Our target is a CYTH domain-containing protein from Pseudonocardiaceae, and the sequence shown may be just one domain of it: MAVEIERKFLLGGEPDWSAVRPGSIRRIEFEQVYLRVTEAGEKRIRRRVCDGRVSYEYARLTTARDGVREVEEVEIDGARYDRLMDDRDDSRHVIRKTRTTFPWDDRLYEVDHITDPGSRACWLLEVQVTRPDDAVAIPRFLPVVREVTSEPAYRNAQIALG

The binder is an 83-residue minibinder, and this starting design is our first reference: NDKEYLLALIEQFLNIYESFRKRYRAYRRRVEAGDNSDELSDLFHKLGDEMWNLQKIYFLIKQQARRVARRDDDDDDDDRRRQ

The two are predicted to dock like this:
């Protein structure tokens, strides 16, 4: 069990990646599927592809409140992933996104390009912090529109509703 | 409190680091044996994933350590102003 404290920002489009030092970037492709729940919170599975290598995750999460949530996440194998798909929440679309991660000024920044569902496609910046009210310096090359940390519409589980 | 959270972050870092050490030993043994299999490649990529997680926690530790240090400085300043 771990506490995540996250600030989230809507971007106007794809950042100019030439501003980031080559070789400092990691990209991960995700297929993210929400499962039916009988209690508060979220359950999800993810298929991730990084450097051509496939892996799978299962997570339980509390619903984010002001960017704060508790997360339990474990690696699973593909057979487990396939079985858990039977528990898919049919009210939610599969989220497909590419995450670009890079270090900048002693922080690790994550930019998600959500392509699916297409009706909710967007670019989001996510930054982990150690208190919800921390000051967050945002590199100027990132085309930030506004902070959406407390907007429910930009939680991935809500985006999945389409 | 701030100090307890700093300790929790350090414990998280140490747990990932121990996993990394075990995987590194397995990776090293296979390299020394001349292995060039898909299994060796899988170990290499998992080491890389663990390095990214360690980097993430390292930055959080730095942020939290600065907060603990600022609070200690503020407490010292308040004590000095005591009349």
């Amino acid at each position: 069990m771990a506490v995540e404290i996250e600030r989230k920002f809507l971007l106007g489009g794809e950042p100019d990646w030439s501003a980031v030092r080559p070789g400092s970037i990691r990209r991960i492709e995700f297929e993210q599927v929400y499962l039916r729940v009988t209690e508060a919170g979220e359950k999800r599975i993810r298929r991730r592809v990084c450097d051509g290598r496939v892996s799978y995750e299962y997570a339980r999460l509390t619903t984010a409140r002001d960017g704060v949530r508790e997360v339990e996440e474990v690696e699973i194998d593909g057979a487990r992933y396939d079985r858990l798909m039977d528990d898919r929440d049919d009210s939610r679309h599969v989220i497909r996104k590419t995450r670009t991660t890079f270090p900048w000024d002693d922080r690790l920044y994550e930019v998600d390009h959500i392509t699916d569902p297409g009706s909710r496609a967007c670019w989001l910046l996510e930054v982990q912090v150690t208190r919800p009210d921390d000051a967050v310096a945002i590199p100027r090359f990132l085309p930030v529109v506004r902070e959406v940390t407390s907007e429910p519409a930009y939680r991935n589980a809500q985006i999945a509703l389409g | 409190n701030d100090k307890e959270y700093l300790l929790a972050l350090i414990e998280q870092f140490l747990n990932i680091y121990e996993s990394f050490r075990k995987r590194y030993r397995a990776y090293r043994r296979r390299v020394e044996a001349g292995d060039n299999s898909d299994e060796l490649s899988d170990l290499f990529h998992k080491l890389g994933d663990e390095m990214w997680n360690l980097q993430k926690i390292y930055f959080l530790i730095k942020q939290q350590a600065r907060r603990v240090a600022r609070r200690d400085d503020d407490d010292d300043d308040d004590d000095r102003r005591r009349q």

Everything I describe, the structures and the outcomes alike, is computed by a model that predicts structures; none of it has been tested at the bench.

## K46→R with L60→Y

Scored K46→R and L60→Y, both on the binder's helix 2. Verdict: a large predicted loss. In the reference, K46 only grazes the target's R53 and E75, while L60 packs against Q128, V129 and T130, where a strand runs into a loop. With both replacements in, the model settles on no reliable arrangement, so there are no new contacts to read. Tyrosine is bulkier and more polar than leucine, which may suit that greasy contact poorly, but the pair was tried together and neither can be blamed alone. The reference stays.

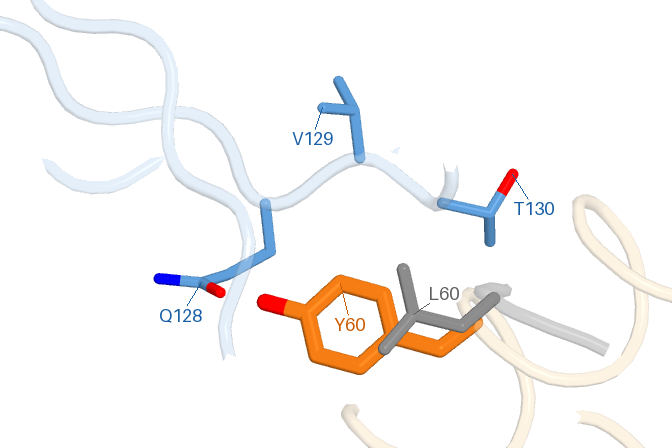
L60→Y on the binder, with the old side chain in gray, the new one in orange and the target's Q128, V129 and T130 in blue. Each close-up shows one of several predicted models, with close polar atoms joined by dashes; only those that persist from model to model count as bonds in the text.

## Q12→A with R71→K

The variant of the binder carrying Q12→A on helix 1 and R71→K on helix 2 is predicted to lose a great deal of affinity. The old contacts give little warning of this. Q12 makes only a faint touch on the target's A2, in a strand, and R71 has no lasting partner. Alanine is smaller and cannot hydrogen-bond through its side chain; lysine keeps arginine's positive charge. The variant's pose is too uncertain to show what changed, and the contacts don't explain a drop this large. We keep the same reference.

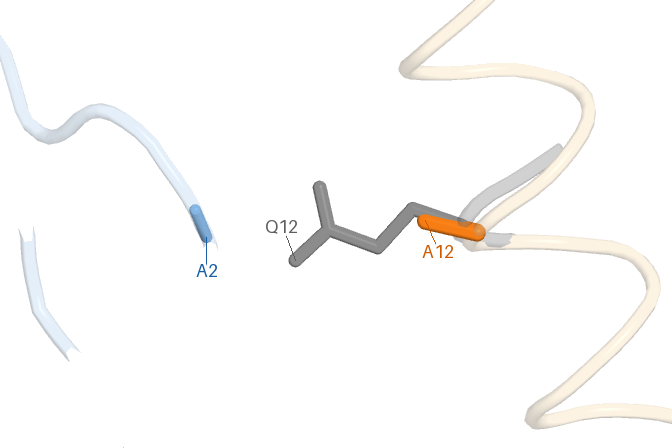
Q12→A beside the target's A2, with the variant laid onto the earlier design's pose.

## L9→Q with Q63→F

The binder bearing L9→Q on helix 1 and Q63→F on helix 2 is predicted to engage the target far less tightly than the reference does. This time we can see contacts. L9 had a marginal touch on T130, and Q9 has nothing steady. Q63 hydrogen-bonded to R107 and packed on it; F63 still packs on R107, and now on D134 in a loop, but the hydrogen bond is gone. Elsewhere the binder's Y5 shifts from T130 to R131, and D2 picks up a salt bridge with R131. Phenylalanine cannot replace glutamine's polar side-chain contact, which may be part of the cost. Neither replacement is carried forward.

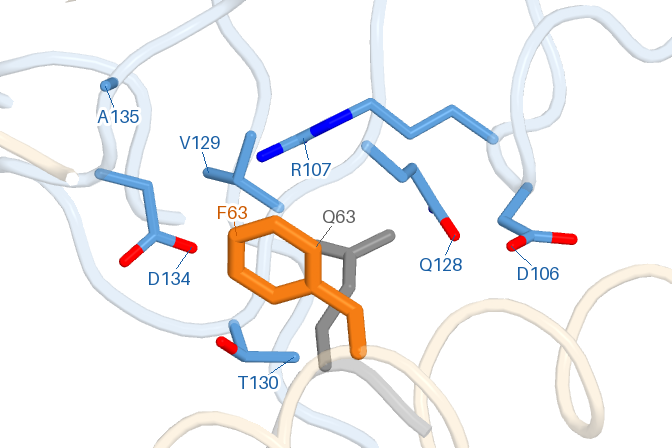
Q63→F with nearby target residues, including R107, T130 and D134.

## W52→E with Q63→H

Two replacements on helix 2, W52→E and Q63→H, in the binder: together they are predicted to weaken binding to the target severely. In the reference, W52 is a broad aromatic surface lying against R26, T101 and L108, all in target strands. Q63 has its hydrogen bond to R107. The model gives no trustworthy placement for either new side chain. Glutamate could attract R26 by charge, but it is much smaller than tryptophan and not aromatic, so the lost packing is a reasonable suspect. Histidine came along too, so that stays a suspicion, and the reference holds.

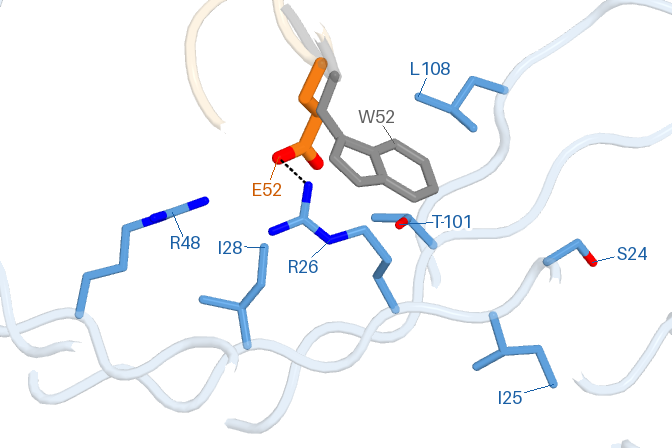
W52→E with the target residues around it, chiefly R26, T101 and L108.

## D42→N with K56→F

Scored D42→N and K56→F. Verdict: a large loss, as predicted. Both sites are on helix 2, and both carry charge in the reference. D42 forms a salt bridge with the target's R53. K56 does two jobs, packing on L108 and Q128 while pairing with E110. Asparagine and phenylalanine are both uncharged, so neither can rebuild its salt bridge, and that may well contribute. The variant's contacts can't be read with any confidence, and the two effects can't be separated. The reference is unchanged.

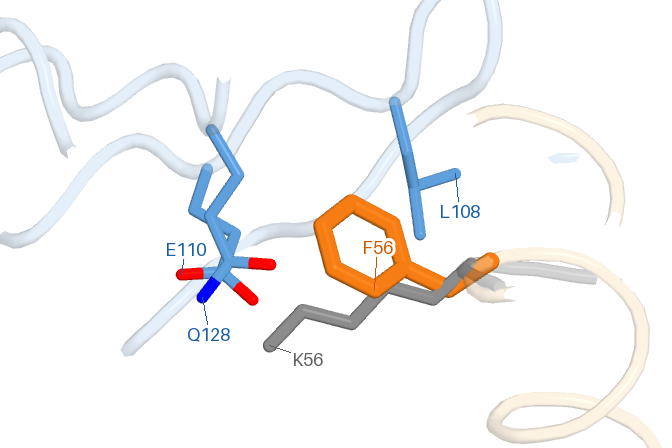
K56→F near the target's L108, E110 and Q128, with the variant laid onto the earlier design's pose.

## D49→E, Q55→F and K62→F

The variant of the binder with D49→E, Q55→F and K62→F is predicted to lose affinity, and by a wide margin. All three sites are on helix 2. D49 bridges to two target arginines, R26 and R48. Q55 skims P103 and L108. K62 pairs with D106, in a loop. Glutamate keeps the negative charge but is longer; phenylalanine at 62 gives up a positive charge that faced an acid, which is the plainest chemical objection here. With three replacements and no dependable pose, it is only an objection, and we return to the same reference.

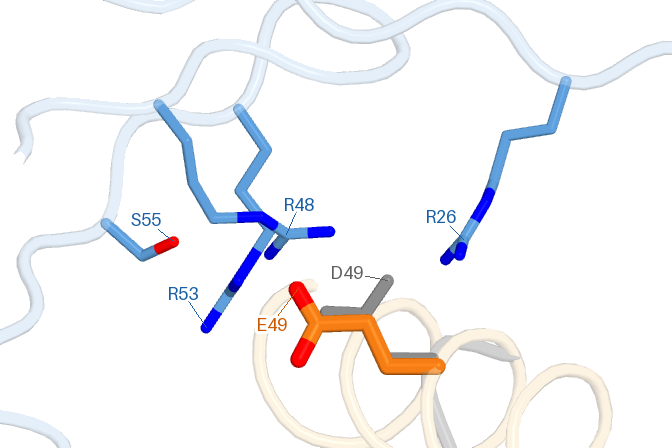
D49→E with the target's R26, R48 and R53, the variant laid onto the earlier design's pose.

## Q12→R, K46→I and L60→Y

The binder bearing Q12→R, K46→I and L60→Y is predicted to engage the target much less tightly than the reference does. We've met all three positions: Q12 lightly touching A2, K46 lightly touching R53 and E75, and L60 packed on Q128, V129 and T130. Isoleucine at 46 drops the charge that could attract E75, whereas the earlier arginine kept it. L60→Y is common to both variants, which makes it the more interesting suspect without proving anything. Once more the interface can't be resolved, and the reference remains.

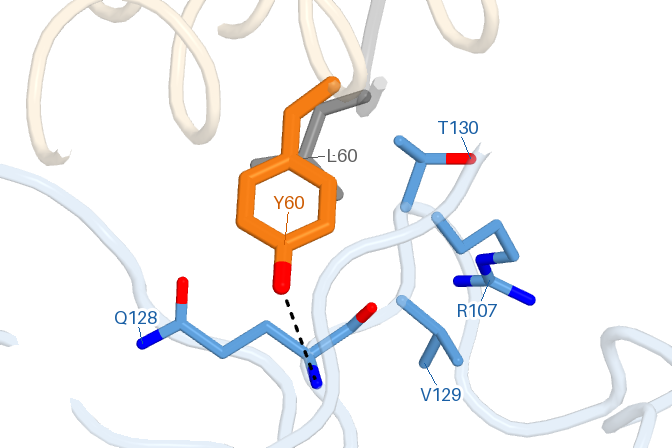
L60→Y, with the target's R107, Q128, V129 and T130.

## Q55→L, Q63→D and R80→D

Three replacements on helix 2, Q55→L, Q63→D and R80→D, in the binder: they are predicted to leave binding to the target about as it is. L55 keeps a slight touch on L108 but not on P103. D63 gives up R107 and packs on T130, with its negative charge uncomfortably near the target's D134. R80 had no steady contact, and neither does D80. Meanwhile F59 lets go of P103 and L108. Those losses look as though they should cost something, and the contacts don't show what makes up for them. A tie changes nothing, so the reference stays.

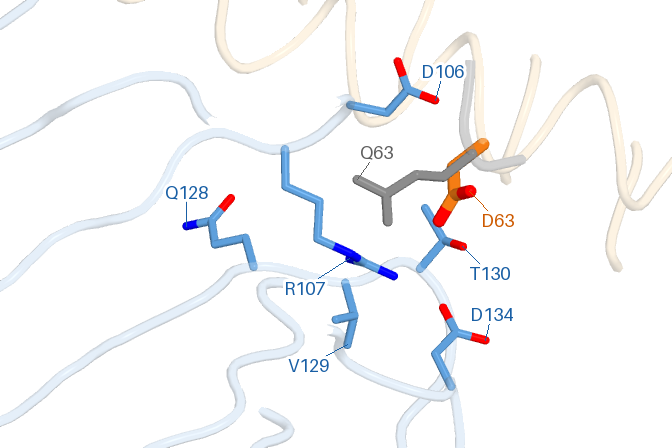
Q63→D among target residues that include R107, T130 and D134.

## D2→K with Q63→E

Scored D2→K on helix 1 and Q63→E on helix 2. Verdict: a large predicted loss. D2 sits just within reach of the target's R131, and lysine puts a positive charge where a negative one faced an arginine. That reversal is a plausible source of trouble. At 63, glutamate replaces the residue that hydrogen-bonded to R107. The previous variant carried an acid there too, without a net penalty, so acidity at 63 is not obviously to blame. No firm contacts emerge for the new side chains, and the reference is kept.

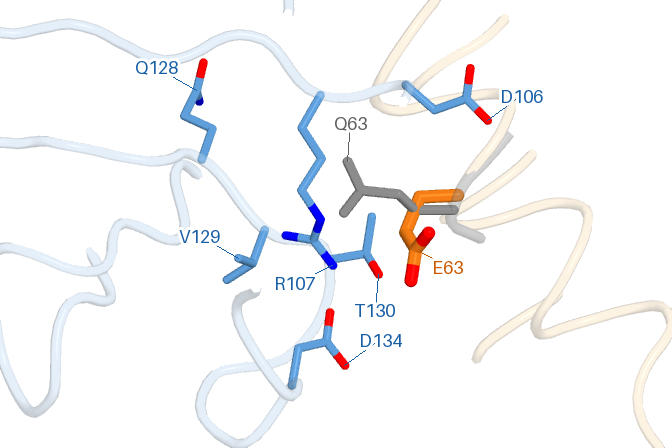
Q63→E with the surrounding target residues, among them D106, R107 and D134.

## D42→N with Q64→H

The variant of the binder with D42→N and Q64→H is predicted to lose affinity, a clear drop but not a collapse. Here the comparison is readable. H64 does what Q64 did, hydrogen-bonding to T130 and packing on it. N42 merely grazes R53, where D42 had a salt bridge. Asparagine has no charge to offer an arginine, so that swap probably contributes. Two other contacts go as well: F59 no longer packs on P103, and R66 loses its salt bridge with D106. We go on from the same reference.

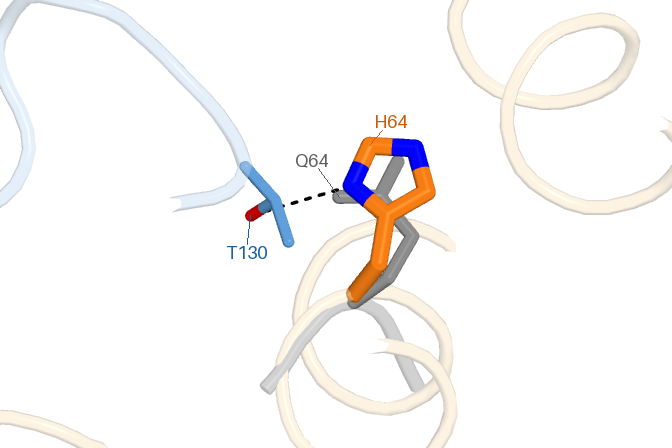
Q64→H against the target's T130.

## K56→R with F59→R

The binder bearing K56→R and F59→R is predicted to engage the target far less tightly than the reference does. K56 packs on L108 and Q128 and pairs with E110; arginine could in principle keep that charge. F59 packs on P103, D106, R107 and L108. Replacing it removes an aromatic ring and adds a positive charge close to R107, so F59→R looks like the heavier burden. That is inference, since the two came together and the pose is unsettled. Neither moves into the reference.

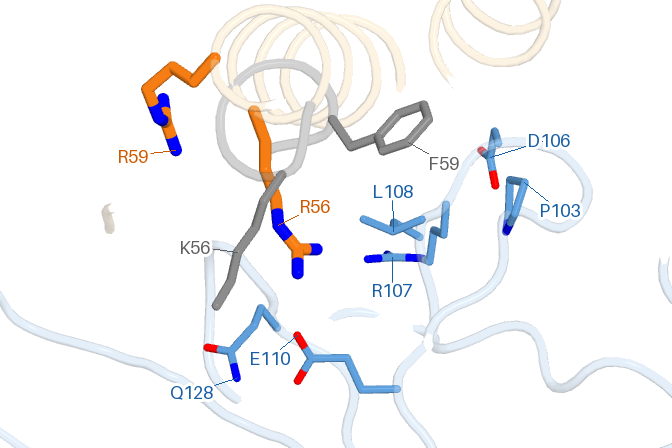
K56→R and F59→R, with target residues including P103, R107, L108 and E110.

## W52→D with L60→I

Two more replacements on helix 2, W52→D and L60→I, in the binder: they are predicted to weaken binding to the target greatly. Aspartate is small and charged, and can't supply the aromatic packing W52 had on R26, T101 and L108. Isoleucine is as greasy as leucine and close to it in size, but differently branched, so a simple size or polarity argument doesn't condemn it. I'd suspect position 52 first, though nothing here isolates it, and the model offers no solid new contacts. The reference survives intact.

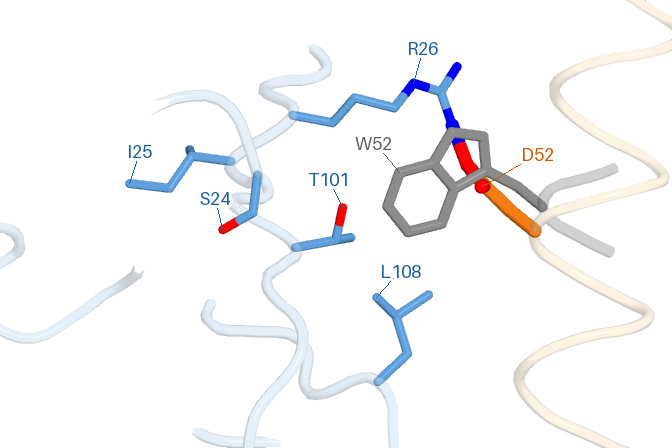
W52→D with the target's R26, T101, L108 and neighboring residues.

## L9→A with R67→K

Scored L9→A on helix 1 and R67→K on helix 2. Verdict: a large loss is predicted. L9 has only a slight contact with T130. R67 is far busier: it hydrogen-bonds to T130, packs on R131 despite the like charge, and forms a salt bridge with D134. Lysine keeps the positive charge, so charge alone doesn't account for the result. Arginine's larger polar end may serve this cluster of partners better, but L9→A muddies the reading and the variant's contacts are unclear. The reference carries on.

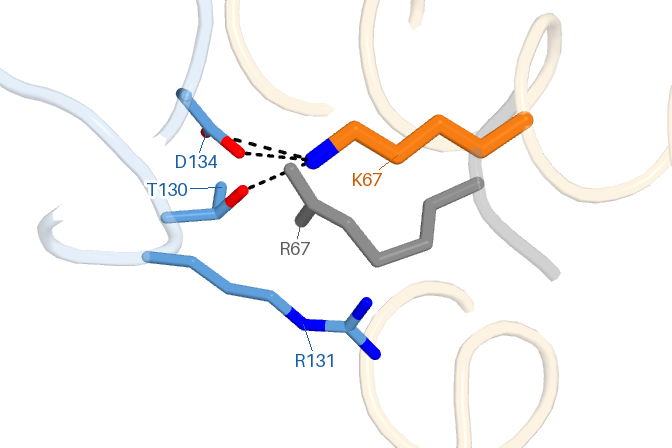
R67→K beside the target's T130, R131 and D134.

## F59→R with Q63→Y

The variant of the binder with F59→R and Q63→Y is predicted to lose much of its affinity. This is the second time arginine has replaced F59, again giving up aromatic packing on P103, D106, R107 and L108 and bringing positive charge toward R107. Tyrosine at 63 is a larger, aromatic stand-in for the glutamine that held R107. The shared F59→R is consistent with a real cost at 59, but it has had a companion both times. No clear interface forms in the model, and we stay with the reference.

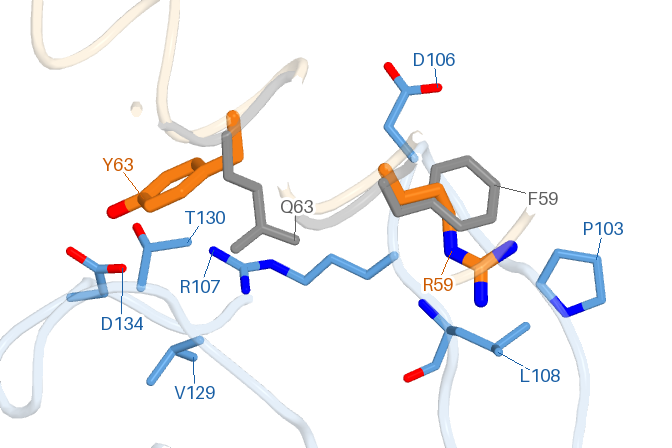
F59→R and Q63→Y, laid onto the earlier design's pose, with target residues including P103, D106, R107 and L108.

## S41→K, N53→K and Q83→F

The binder bearing S41→K and N53→K on helix 2, and Q83→F in the loop at its end, is predicted to engage the target more tightly than the reference does, by a clear step. S41 touched nothing steadily; K41 now packs on the target's R53. Positions 53 and 83 have no steady contact before or after. D2 also gains a salt bridge with R131, a sensible pairing of opposite charges. Lysine against arginine is a less obvious match, and the contacts don't really tell us which replacement helps. All three go into the new reference.

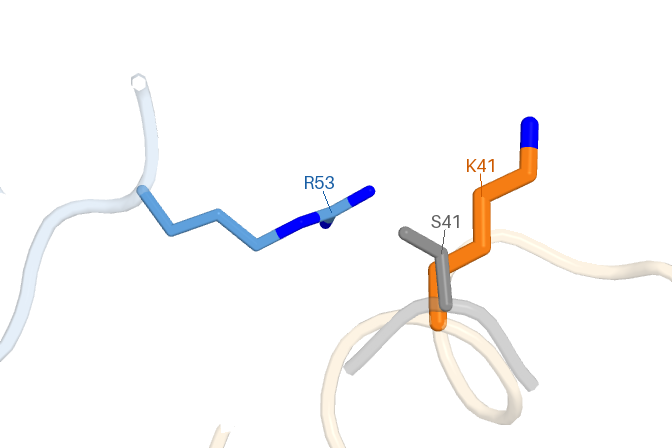
S41→K beside the target's R53.

## G48→N with Q63→H

Onto that new reference go two helix 2 replacements, G48→N and Q63→H, in the binder: they are predicted to strengthen binding to the target, again clearly. N48 makes no steady contact, and neither did G48. H63 is the visible change. Q63 hydrogen-bonded to R107, while H63 hydrogen-bonds to D106, including its backbone, and packs on both D106 and R107. A polar aromatic side chain can do both jobs, which may be why it suits this spot. K41 now also sits near R53 as a like charge, a possible small cost. Both replacements join the reference, alongside K41, K53 and F83.

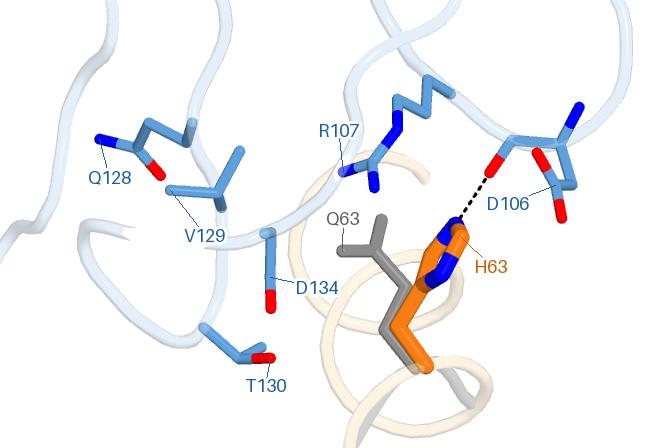
Q63→H with nearby target residues, notably D106 and R107.

## W52→Q with R67→H

Scored W52→Q and R67→H on the updated reference. Verdict: a large predicted loss. Q52 isn't idle: it hydrogen-bonds to R26 and T101 and packs on R26 and L108, but it loses I25. H67 hydrogen-bonds to R131 and packs on it, but gives up T130 and the salt bridge with D134. K56 also loses Q128, and H63 loses its hydrogen bond to D106's backbone and its packing on R107. Glutamine's new polar contacts apparently don't make up for the lost aromatic surface and the lost charge pair, though the two can't be split. The reference stands.

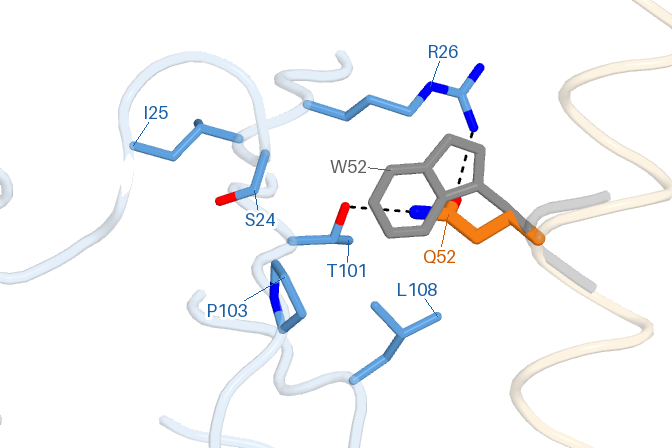
W52→Q with the target's I25, R26, T101, L108 and nearby residues.

## The final design

The best design overall is therefore the starting binder plus S41→K, G48→N, N53→K, Q63→H and Q83→F, predicted to be far better than where we began: NDKEYLLALIEQFLNIYESFRKRYRAYRRRVEAGDNSDELKDLFHKLNDEMWKLQKIYFLIKHQARRVARRDDDDDDDDRRRF

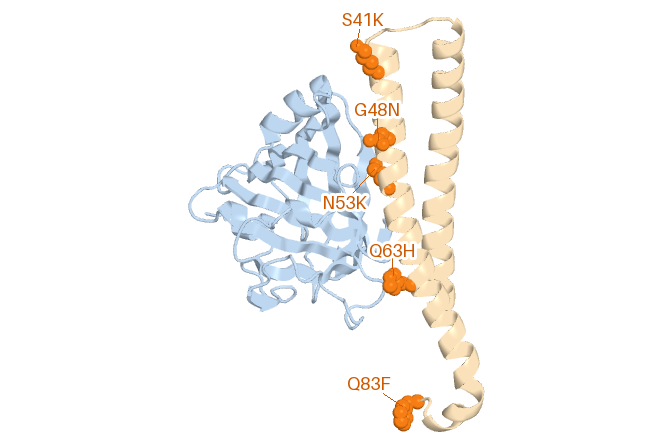
The whole final complex, with the target in pale blue, the binder in pale orange and the side chains that differ from the start as orange spheres.

## What this target wants from a binder

The predictions favor one well-filled face along helix 2. At its center, they favor a large aromatic at 52, against I25, R26, T101 and L108. Glutamate, aspartate and glutamine there all came with large losses, always in company. Position 59 also seems to want its aromatic, and arginine is best avoided. At 60, leucine is the safe choice: tyrosine and isoleucine both appeared only in losing variants, though isoleucine arrived with a damaged position 52.

Around that core, match charge. The target's R26, R48 and R53 call for acids, supplied by D49 and D42; even D49→E sat in a losing variant, so I'd keep the aspartate. The target's E110, D106 and D134 call for bases, supplied by K56, K62 or R66, and R67. Keeping the charge may not be enough, since K56→R and R67→K also fell in losing combinations.

Position 63 is the adjustable one. Histidine features in the best design, aspartate came with no net change, and phenylalanine, tyrosine and glutamate appeared only in losses. Yet histidine also sat in a losing variant beside W52→E, so its benefit may depend on an intact W52.

Finally, treat quiet positions with respect. Q12 and L9 barely touch the target, yet every variant that altered them did badly, for reasons the contacts don't reveal. Gains came with replacements at 41, 48, 53 and 83, where the reference had no steady contact, but always in groups. Whether any of these designs truly binds remains an open question.